Mutating a nanobody against a MarR family regulator

The target, a DNA-binding MarR family transcriptional regulator from Pseudomonadota: MTDSIGFLLNDTARLYRRTLDGMLRDLGMTSLQWRTVARLNREPGMRQSELADLLEVEPITLSRMIDRLADSGMVCRKPDPNDRRAWNLYLTDKTDGLIRQLEAEARRVEDHAFAGLSQDERHVLAGLVERVRANLSRKEAVDA

The starting nanobody, numbered sequentially rather than by an antibody scheme: EVQLVESGGGLVQAGGSLRLSCVASGIILDDKRRAWYRQPPGNERDWVATIRDDDTFYADSVKGRFTVSRDNAKNTLYLQMNSLEPEDTATYYCWDNKHMIWGQGTLVTVSS

Here is the predicted structure of the unmutated complex.
């Protein structure tokens, strides 16, 4: 019996993450630190509670890490305009060099992982994975 | 004084296009992180798009329809909005991350 597409996707994601973690270890970053920085680089102003949910970590775990990043000047907290008890998180310019370095290393992992695939094959694969991701993101059991 | 002023909003029919502009004054536009947000009537402000250097990122709801760009010579950030839907109706704000400031917003209304 051949492996299902679901198994292949899951196992591929595990191997891809392991390769990234190796690179991050060489840079002295934890996976949580990298994922936090990457999310805030994409979406400035996320609420701290929403970020903890997105990263699938306990709120206290994220809070401790954000405290360290804020103490080092890499993250800035701003009060949420709609809820004064919530914090919106922003990267400072102090992260610019680190982000460029992380993006360069991430590209090296991609080059390794997709070696031997043509540009057309990579394009098709990206489109297909995006469609699957979109299907998994929809809440089918919830009405309006 | 650093200020951001959005413009280009208005009324448009579903399927239409608009281009929003955000002009910065008091600073020279650089390649640092800038973003567009929107606040639908009666709802919270939501993230729409981010640009940093040559990298762009989009919320899933606008990916493929909206394009963020900048023109450093004109000190302006743009949001090209295509294939507009009624759900895109909102006040749109630009954000400058370095100075952590908002513009005053421009209203976009998409009618069926």
């Amino acid at each position: 019996m051949t492996d299902s597409i679901g198994f292949l996707l899951n196992d591929t994601a595990r191997l891809y993450r392991r390769t990234l973690d190796g690179m991050l270890r060489d840079l002295g970053m934890t996976s949580l630190q990298w994922r936090t920085v990457a999310r805030l680089n994409r979406e400035p102003g996320m609420r701290q509670s929403e970020l903890a949910d997105l990263l699938e970590v306990e709120p206290i775990t994220l809070s401790r890490m954000i405290d360290r990043l804020a103490d080092s000047g890499m993250v800035c907290r701003k009060p949420d305009p709609n809820d004064r008890r919530a914090w919106n998180l922003y990267l400072t310019d102090k992260t610019d060099g680190l982000i460029r370095q992380l993006e360069a290393e991430a590209r090296r992992v991609e080059d390794h992982a997709f070696a031997g695939l043509s540009q057309d094959e990579r394009h098709v694969l990206a489109g297909l994975v995006e469609r699957v991701r979109a299907n998994l993101s929809r809440k089918e059991a919830v009405d309006a | 004084e650093v200020q951001l002023v959005e413009s280009g909003g208005g009324l448009v029919q579903a399927g239409g296009s608009l281009r929003l502009s955000c002009v910065a004054s008091g600073i020279i536009l650089d390649d640092k992180r800038r973003a567009w947000y929107r606040q639908p009537p009666g709802n919270e402000r939501d993230w729409v798009a981010t640009i940093r250097d040559d990298d762009t990122f989009y919320a899933d709801s606008v990916k493929g329809r909206f394009t963020v760009s900048r023109d450093n010579a004109k000190n302006t950030l743009y949001l090209q909005m295509n294939s507009l839907e009624p759900e895109d109706t909102a006040t749109y704000y630009c954000w400058d991350n370095k100075h952590m400031i908002w513009g005053q917003g421009t209203l976009v209304t998409v009618s069926s």

Every structure and outcome below is a computed prediction, and no affinity was measured.

Variant 1. R52H/N97S changed two loops of the starting design, which served as the first template. In CDR2, Arg52 had formed a salt bridge with the target's Glu103 while lying near the like-charged Arg100. In CDR3, Asn97 had hydrogen-bonded to the backbone of the target's Leu91. The predicted effect was negative. His52 hydrogen-bonded to the target's Asn41, but Ser97 found no lasting partner. The lost backbone bond may have mattered, although the two mutations could not be separated.

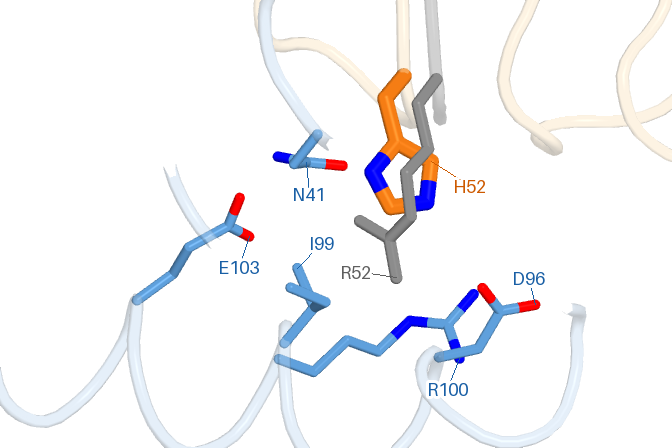
R52H, with the old side chain in gray, the new one in orange and the target's Asn41, Asp96, Ile99, Arg100 and Glu103 in blue. Here and below, any dashes link polar atoms that lie close in one sampled model; the text counts only contacts that most of the models share.

Variant 2. D53K reversed the charge of a CDR2 aspartate that had paired with the target's Arg100. The predicted effect was neutral, so the template stayed. Lys53 made no persistent contact, which suggested that the salt bridge had contributed little.

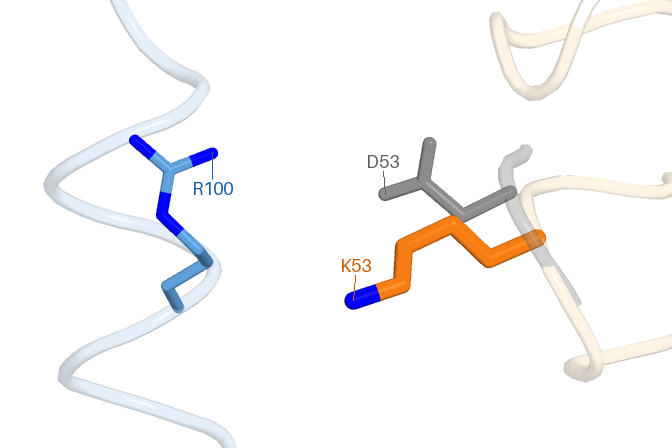
D53K and the target's Arg100.

Variant 3. F57L replaced the CDR2 phenylalanine that had rested against the target's Arg42. Here the predicted effect was negative. The nanobody shifted, leaving Leu57 just grazing the target's Glu103 and Arg107, while its Arg33 left Asn41 for Thr95 and Asp96. A flat ring can lie along an arginine side chain, and leucine probably could not supply that support.

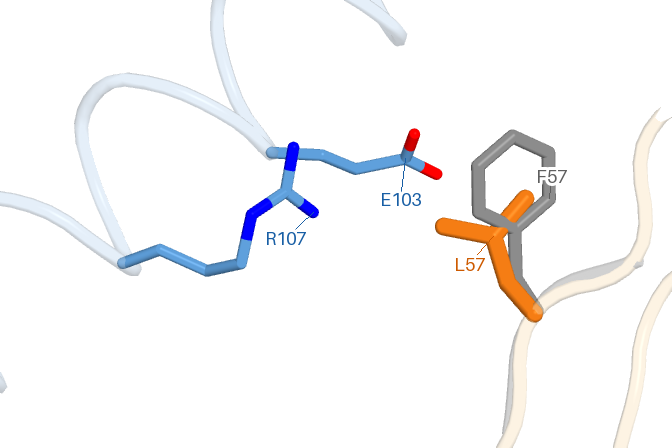
F57L near the target's Glu103 and Arg107, with the old binder laid onto the new pose.

Variant 4. M100Q altered the CDR3 methionine that had lain against the target's Cys76, Lys78 and Tyr90. The mutation had a negative predicted effect. Gln100 kept contact only with Lys78. Glutamine is about as long as methionine, but its polar amide was probably a poor match for the cysteine and tyrosine on the target's strands.

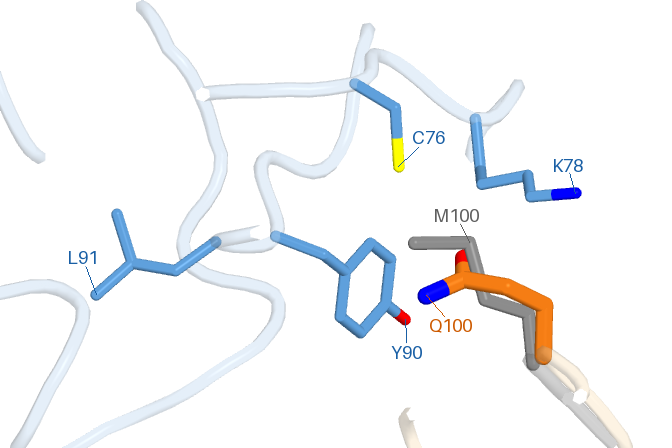
M100Q with the target's Cys76, Lys78, Tyr90 and Leu91.

Variant 5. F57I put a branched aliphatic side chain in place of the ring that had touched the target's Arg42. Its predicted effect was negative. The pose moved again, Ile57 settled against the target's Glu103, and the binder's Arg33 once more let go of Asn41. Taken with the leucine result, this implied that hydrophobicity alone was not enough at position 57.

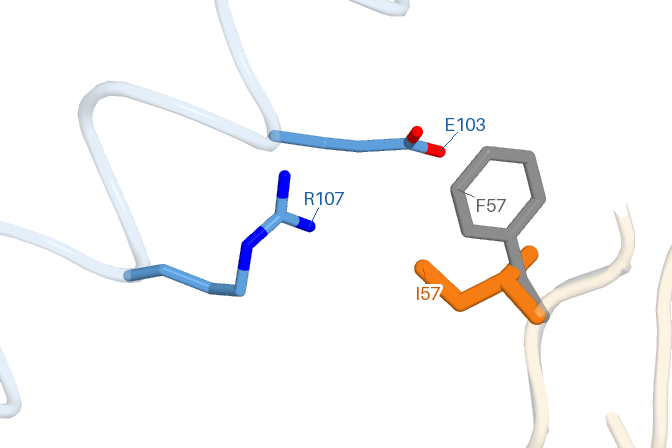
F57I near the target's Glu103 and Arg107, with the old binder superimposed on the new pose.

Variant 6. R33Y/F57H combined mutations in CDR1 and CDR2. Arg33 had hydrogen-bonded to the target's Asn41 and contacted Pro44 and Leu91, and Phe57 had leaned on Arg42. Together they had a neutral predicted effect and were not kept. Tyr33 hydrogen-bonded to the backbone of Leu40 and Asn41 and still touched Pro44, while His57 stayed against Arg42. Each replacement seemed to preserve the main job of its predecessor, though opposing effects could have cancelled.

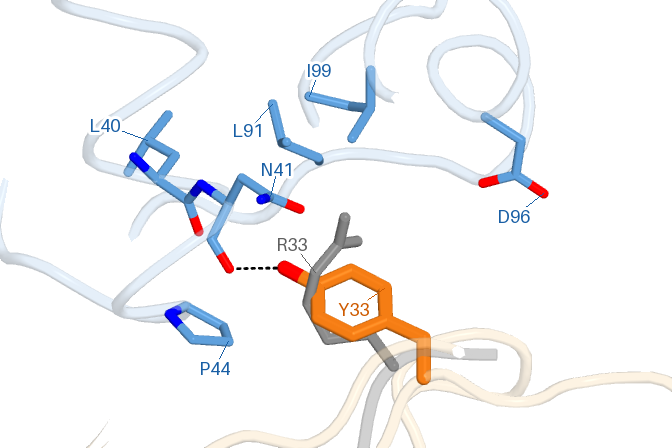
R33Y among the target's Leu40, Asn41, Pro44, Leu91, Asp96 and Ile99.

Variant 7. K32R/K98R exchanged two lysines for arginines. Lys32 in CDR1 had touched the target's Asp93 and formed a salt bridge with Asp96, whereas Lys98 in CDR3 had only brushed Asp93. The predicted effect was negligible, and the template was retained. Both arginines formed salt bridges with Asp93, and Arg32 also held Asp96. Extra ion pairs may gain little on a protein surface, where water already solvates the charges well.

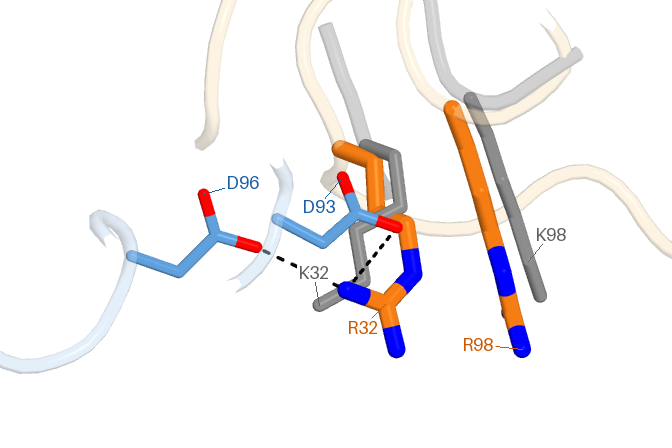
K32R/K98R beside the target's Asp93 and Asp96.

Variant 8. D55M replaced a CDR2 aspartate that had sat close to the target's Glu103, another negative charge. The predicted effect was positive, and this variant became the template. Met55 made only glancing contact with Glu103, so the benefit probably came from relieving repulsion more than from new packing.

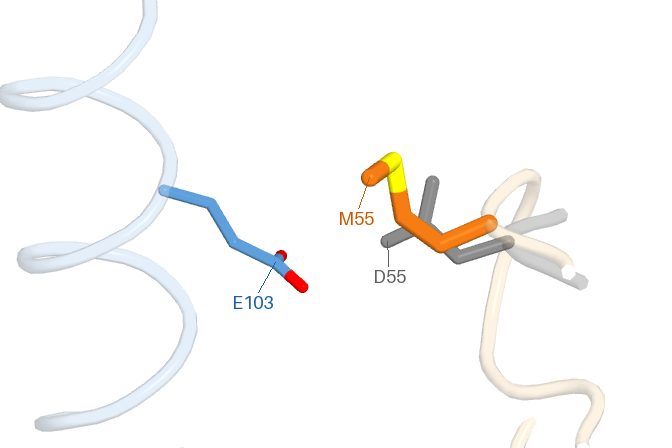
D55M and the target's Glu103.

Variant 9. R33S/R52Y removed two arginines, both of which had hydrogen-bonded to the target's Asn41 in the current template. Arg33 had also touched Pro44, and Arg52 had paired with Glu103 near Arg100. The pair had a strongly negative predicted effect. The nanobody could not be placed reliably, so there were no new contacts to interpret. Serine may have been too short to do the work of Arg33, but this variant could not assign the loss to either mutation.

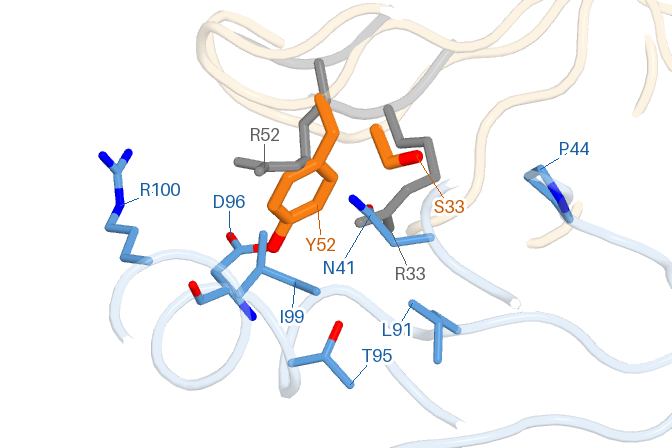
R33S/R52Y with the target's Asn41, Pro44, Leu91, Asp96 and Arg100.

Variant 10. K98S shortened the CDR3 lysine, which in this template lay against the target's Asp93. A positive predicted effect made this the new template. Ser98 hydrogen-bonded to Asp93. A short hydroxyl side chain may have met the aspartate with less loss of flexibility than a long basic one, consistent with the lack of gain when Arg98 appeared in variant 7.

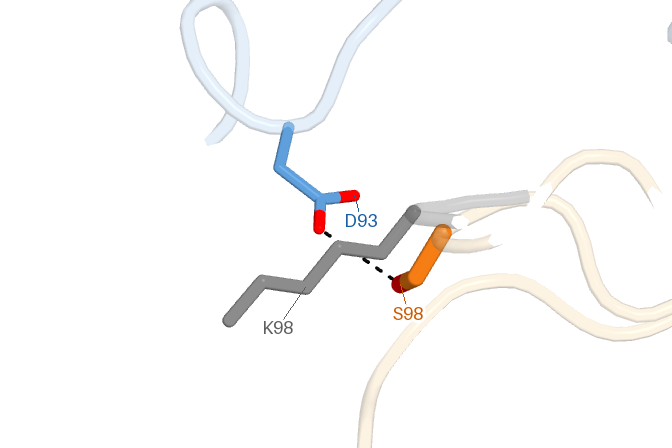
K98S next to the target's Asp93.

Variant 11. Y58F removed the hydroxyl from a CDR2 tyrosine whose backbone had hydrogen-bonded to the target's Arg42. The predicted effect was neutral, and the mutation was set aside. Phe58 made the same bond, as expected for a contact that did not involve the side chain.

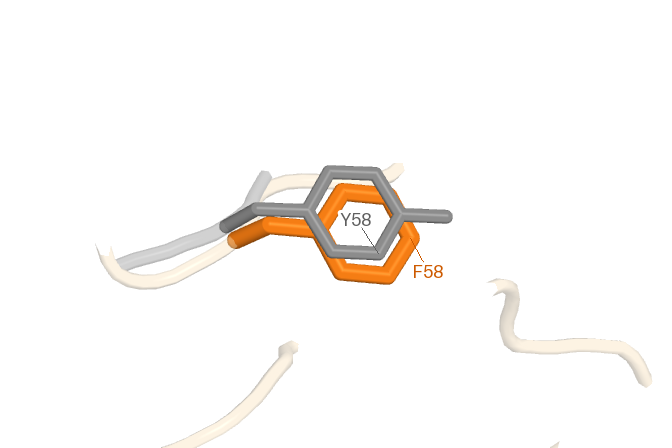
Y58F, with no target residue close enough to be drawn.

Variant 12. S98R/M100E placed two charges in CDR3, where Ser98 had hydrogen-bonded to the target's Asp93 and Met100 had covered Cys76, Lys78 and Tyr90. For this combination the predicted effect was strongly negative. Arg98 scarcely reached Asp93, and Glu100 formed a salt bridge with Lys78 but lost Cys76 and Tyr90. Both mutations probably contributed, since earlier variants had favored serine at 98 and methionine at 100.

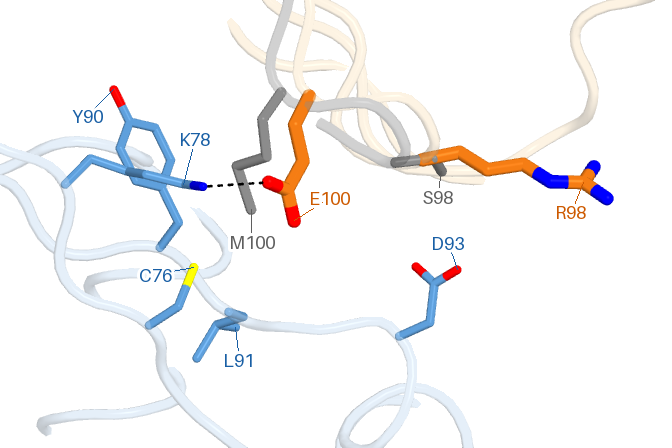
S98R/M100E with the target's Cys76, Lys78, Tyr90, Leu91 and Asp93.

Variant 13. F57Y added a hydroxyl to the ring lying against the target's Arg42. The predicted effect proved neutral, leaving the template as it was. Tyr57 kept the Arg42 contact and added hydrogen bonds to the target's Asn41 and Glu103. Those bonds may simply have replaced bonds to water, and the ring appeared to be what mattered.

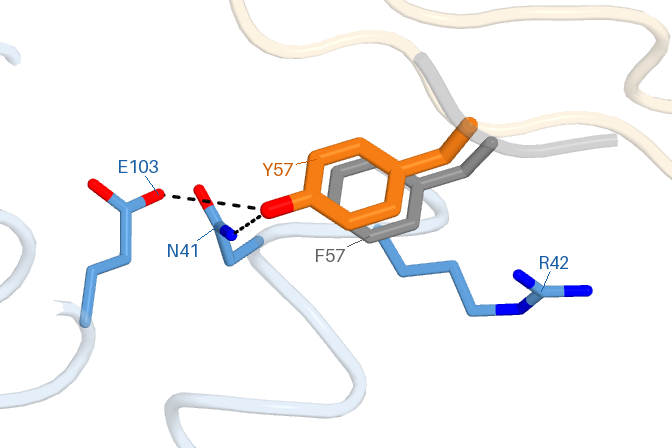
F57Y with the target's Asn41, Arg42 and Glu103.

Variant 14. R52F/Y58F introduced two phenylalanines into CDR2. Arg52 had bonded to the target's Asn41 and Glu103 while lying near Arg100, and the backbone of Tyr58 had bonded to Arg42. The predicted effect was positive, and both mutations entered the template. Phe52 nestled against Asp96, Ile99 and Arg100 on a target helix, and Phe58 kept the backbone bond. The binder's Met55 now lay against Ile99 and Glu103, and its Arg33 gained a salt bridge with Asp96. Because Y58F alone had been neutral on the same template, R52F was the likely cause, trading charge repulsion for nonpolar contact. That hinted that the losses in variants 1 and 9 owed more to N97S and R33S, although histidine and tyrosine need not behave like phenylalanine.

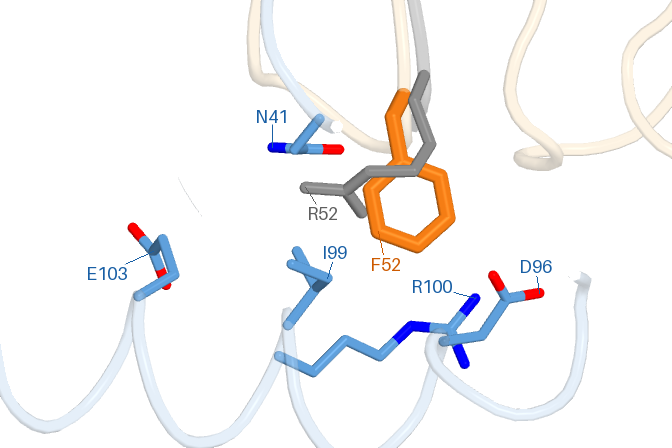
R52F among the target's Asn41, Asp96, Ile99, Arg100 and Glu103.

Variant 15. D53G removed the CDR2 side chain that had formed a salt bridge with the target's Arg100. With a neutral predicted effect, it was not carried forward. Gly53 hardly contacted Arg100, and the salt bridge again looked dispensable.

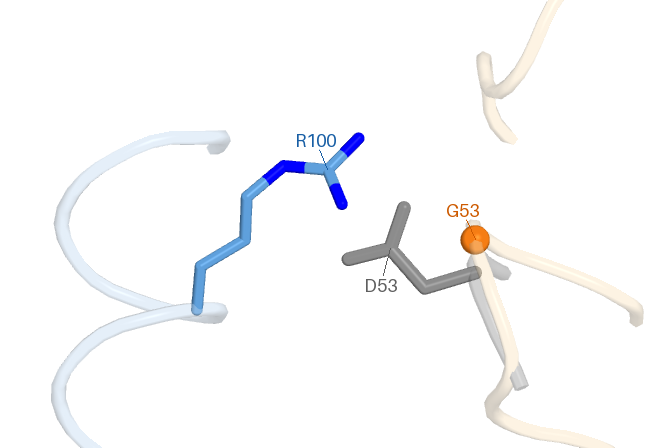
D53G and the target's Arg100.

Variant 16. R33D reversed the charge of the CDR1 arginine that had hydrogen-bonded to the target's Asn41, touched Pro44 and Leu91, and paired with Asp96. The predicted effect was strongly negative. No trustworthy binding pose emerged, so any explanation rested on the template. Aspartate was probably too short to span those contacts, and it would have brought negative charge toward Asp96.

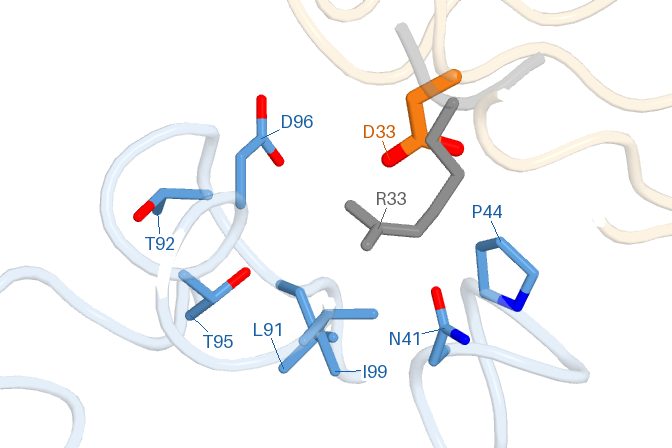
R33D with the target's Asn41, Pro44, Leu91 and Asp96, the variant laid onto the earlier design's pose.

The best design was variant 14, carrying R52F/D55M/Y58F/K98S. It was predicted to be far better than the starting nanobody, with a confidently modelled interface.

Its sequence: EVQLVESGGGLVQAGGSLRLSCVASGIILDDKRRAWYRQPPGNERDWVATIFDDMTFFADSVKGRFTVSRDNAKNTLYLQMNSLEPEDTATYYCWDNSHMIWGQGTLVTVSS

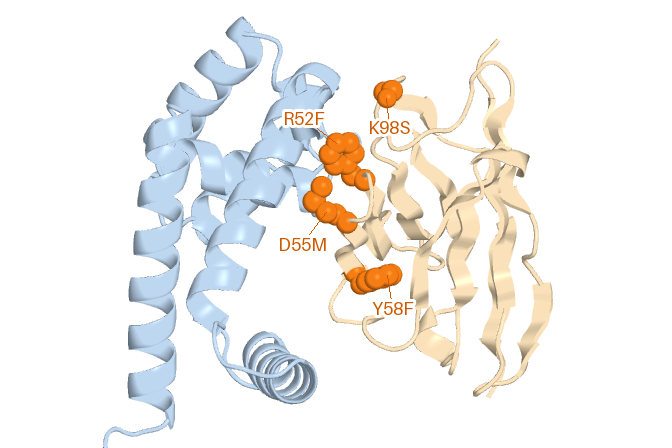
The whole final complex, with the target in pale blue, the binder in pale orange and the side chains that differ from the start as orange spheres.

For this target, the predictions favor a binder that holds the stretch from Asn41 to Pro44 and covers the nonpolar surfaces nearby. Binder position 33 appears to need a large hydrogen-bonding side chain, either arginine or possibly tyrosine. Position 57 needs an aromatic ring against the target's Arg42. Along the target helix bearing Ile99, Arg100 and Glu103, the favored binder residues are phenylalanine at 52 and an uncharged residue such as methionine at 55.

In CDR3, the predictions favor methionine at 100 against the target's Cys76 and Tyr90, serine at 98 beside Asp93, and, less certainly, keeping Asn97 for its bond to the Leu91 backbone. The binder's framework Tyr37 and Trp47, its Thr50 and its Trp95 also contact the target, but were never mutated. Position 53 is permissive, and position 58 accepts either tyrosine or phenylalanine.

The predictions argue against short or acidic side chains at binder position 33, aliphatic ones at 57, polar or acidic ones at 100, and a negative charge at 55. They give little reward for simply adding salt bridges or hydrogen bonds, and instead favor relieving charge repulsion while preserving close packing.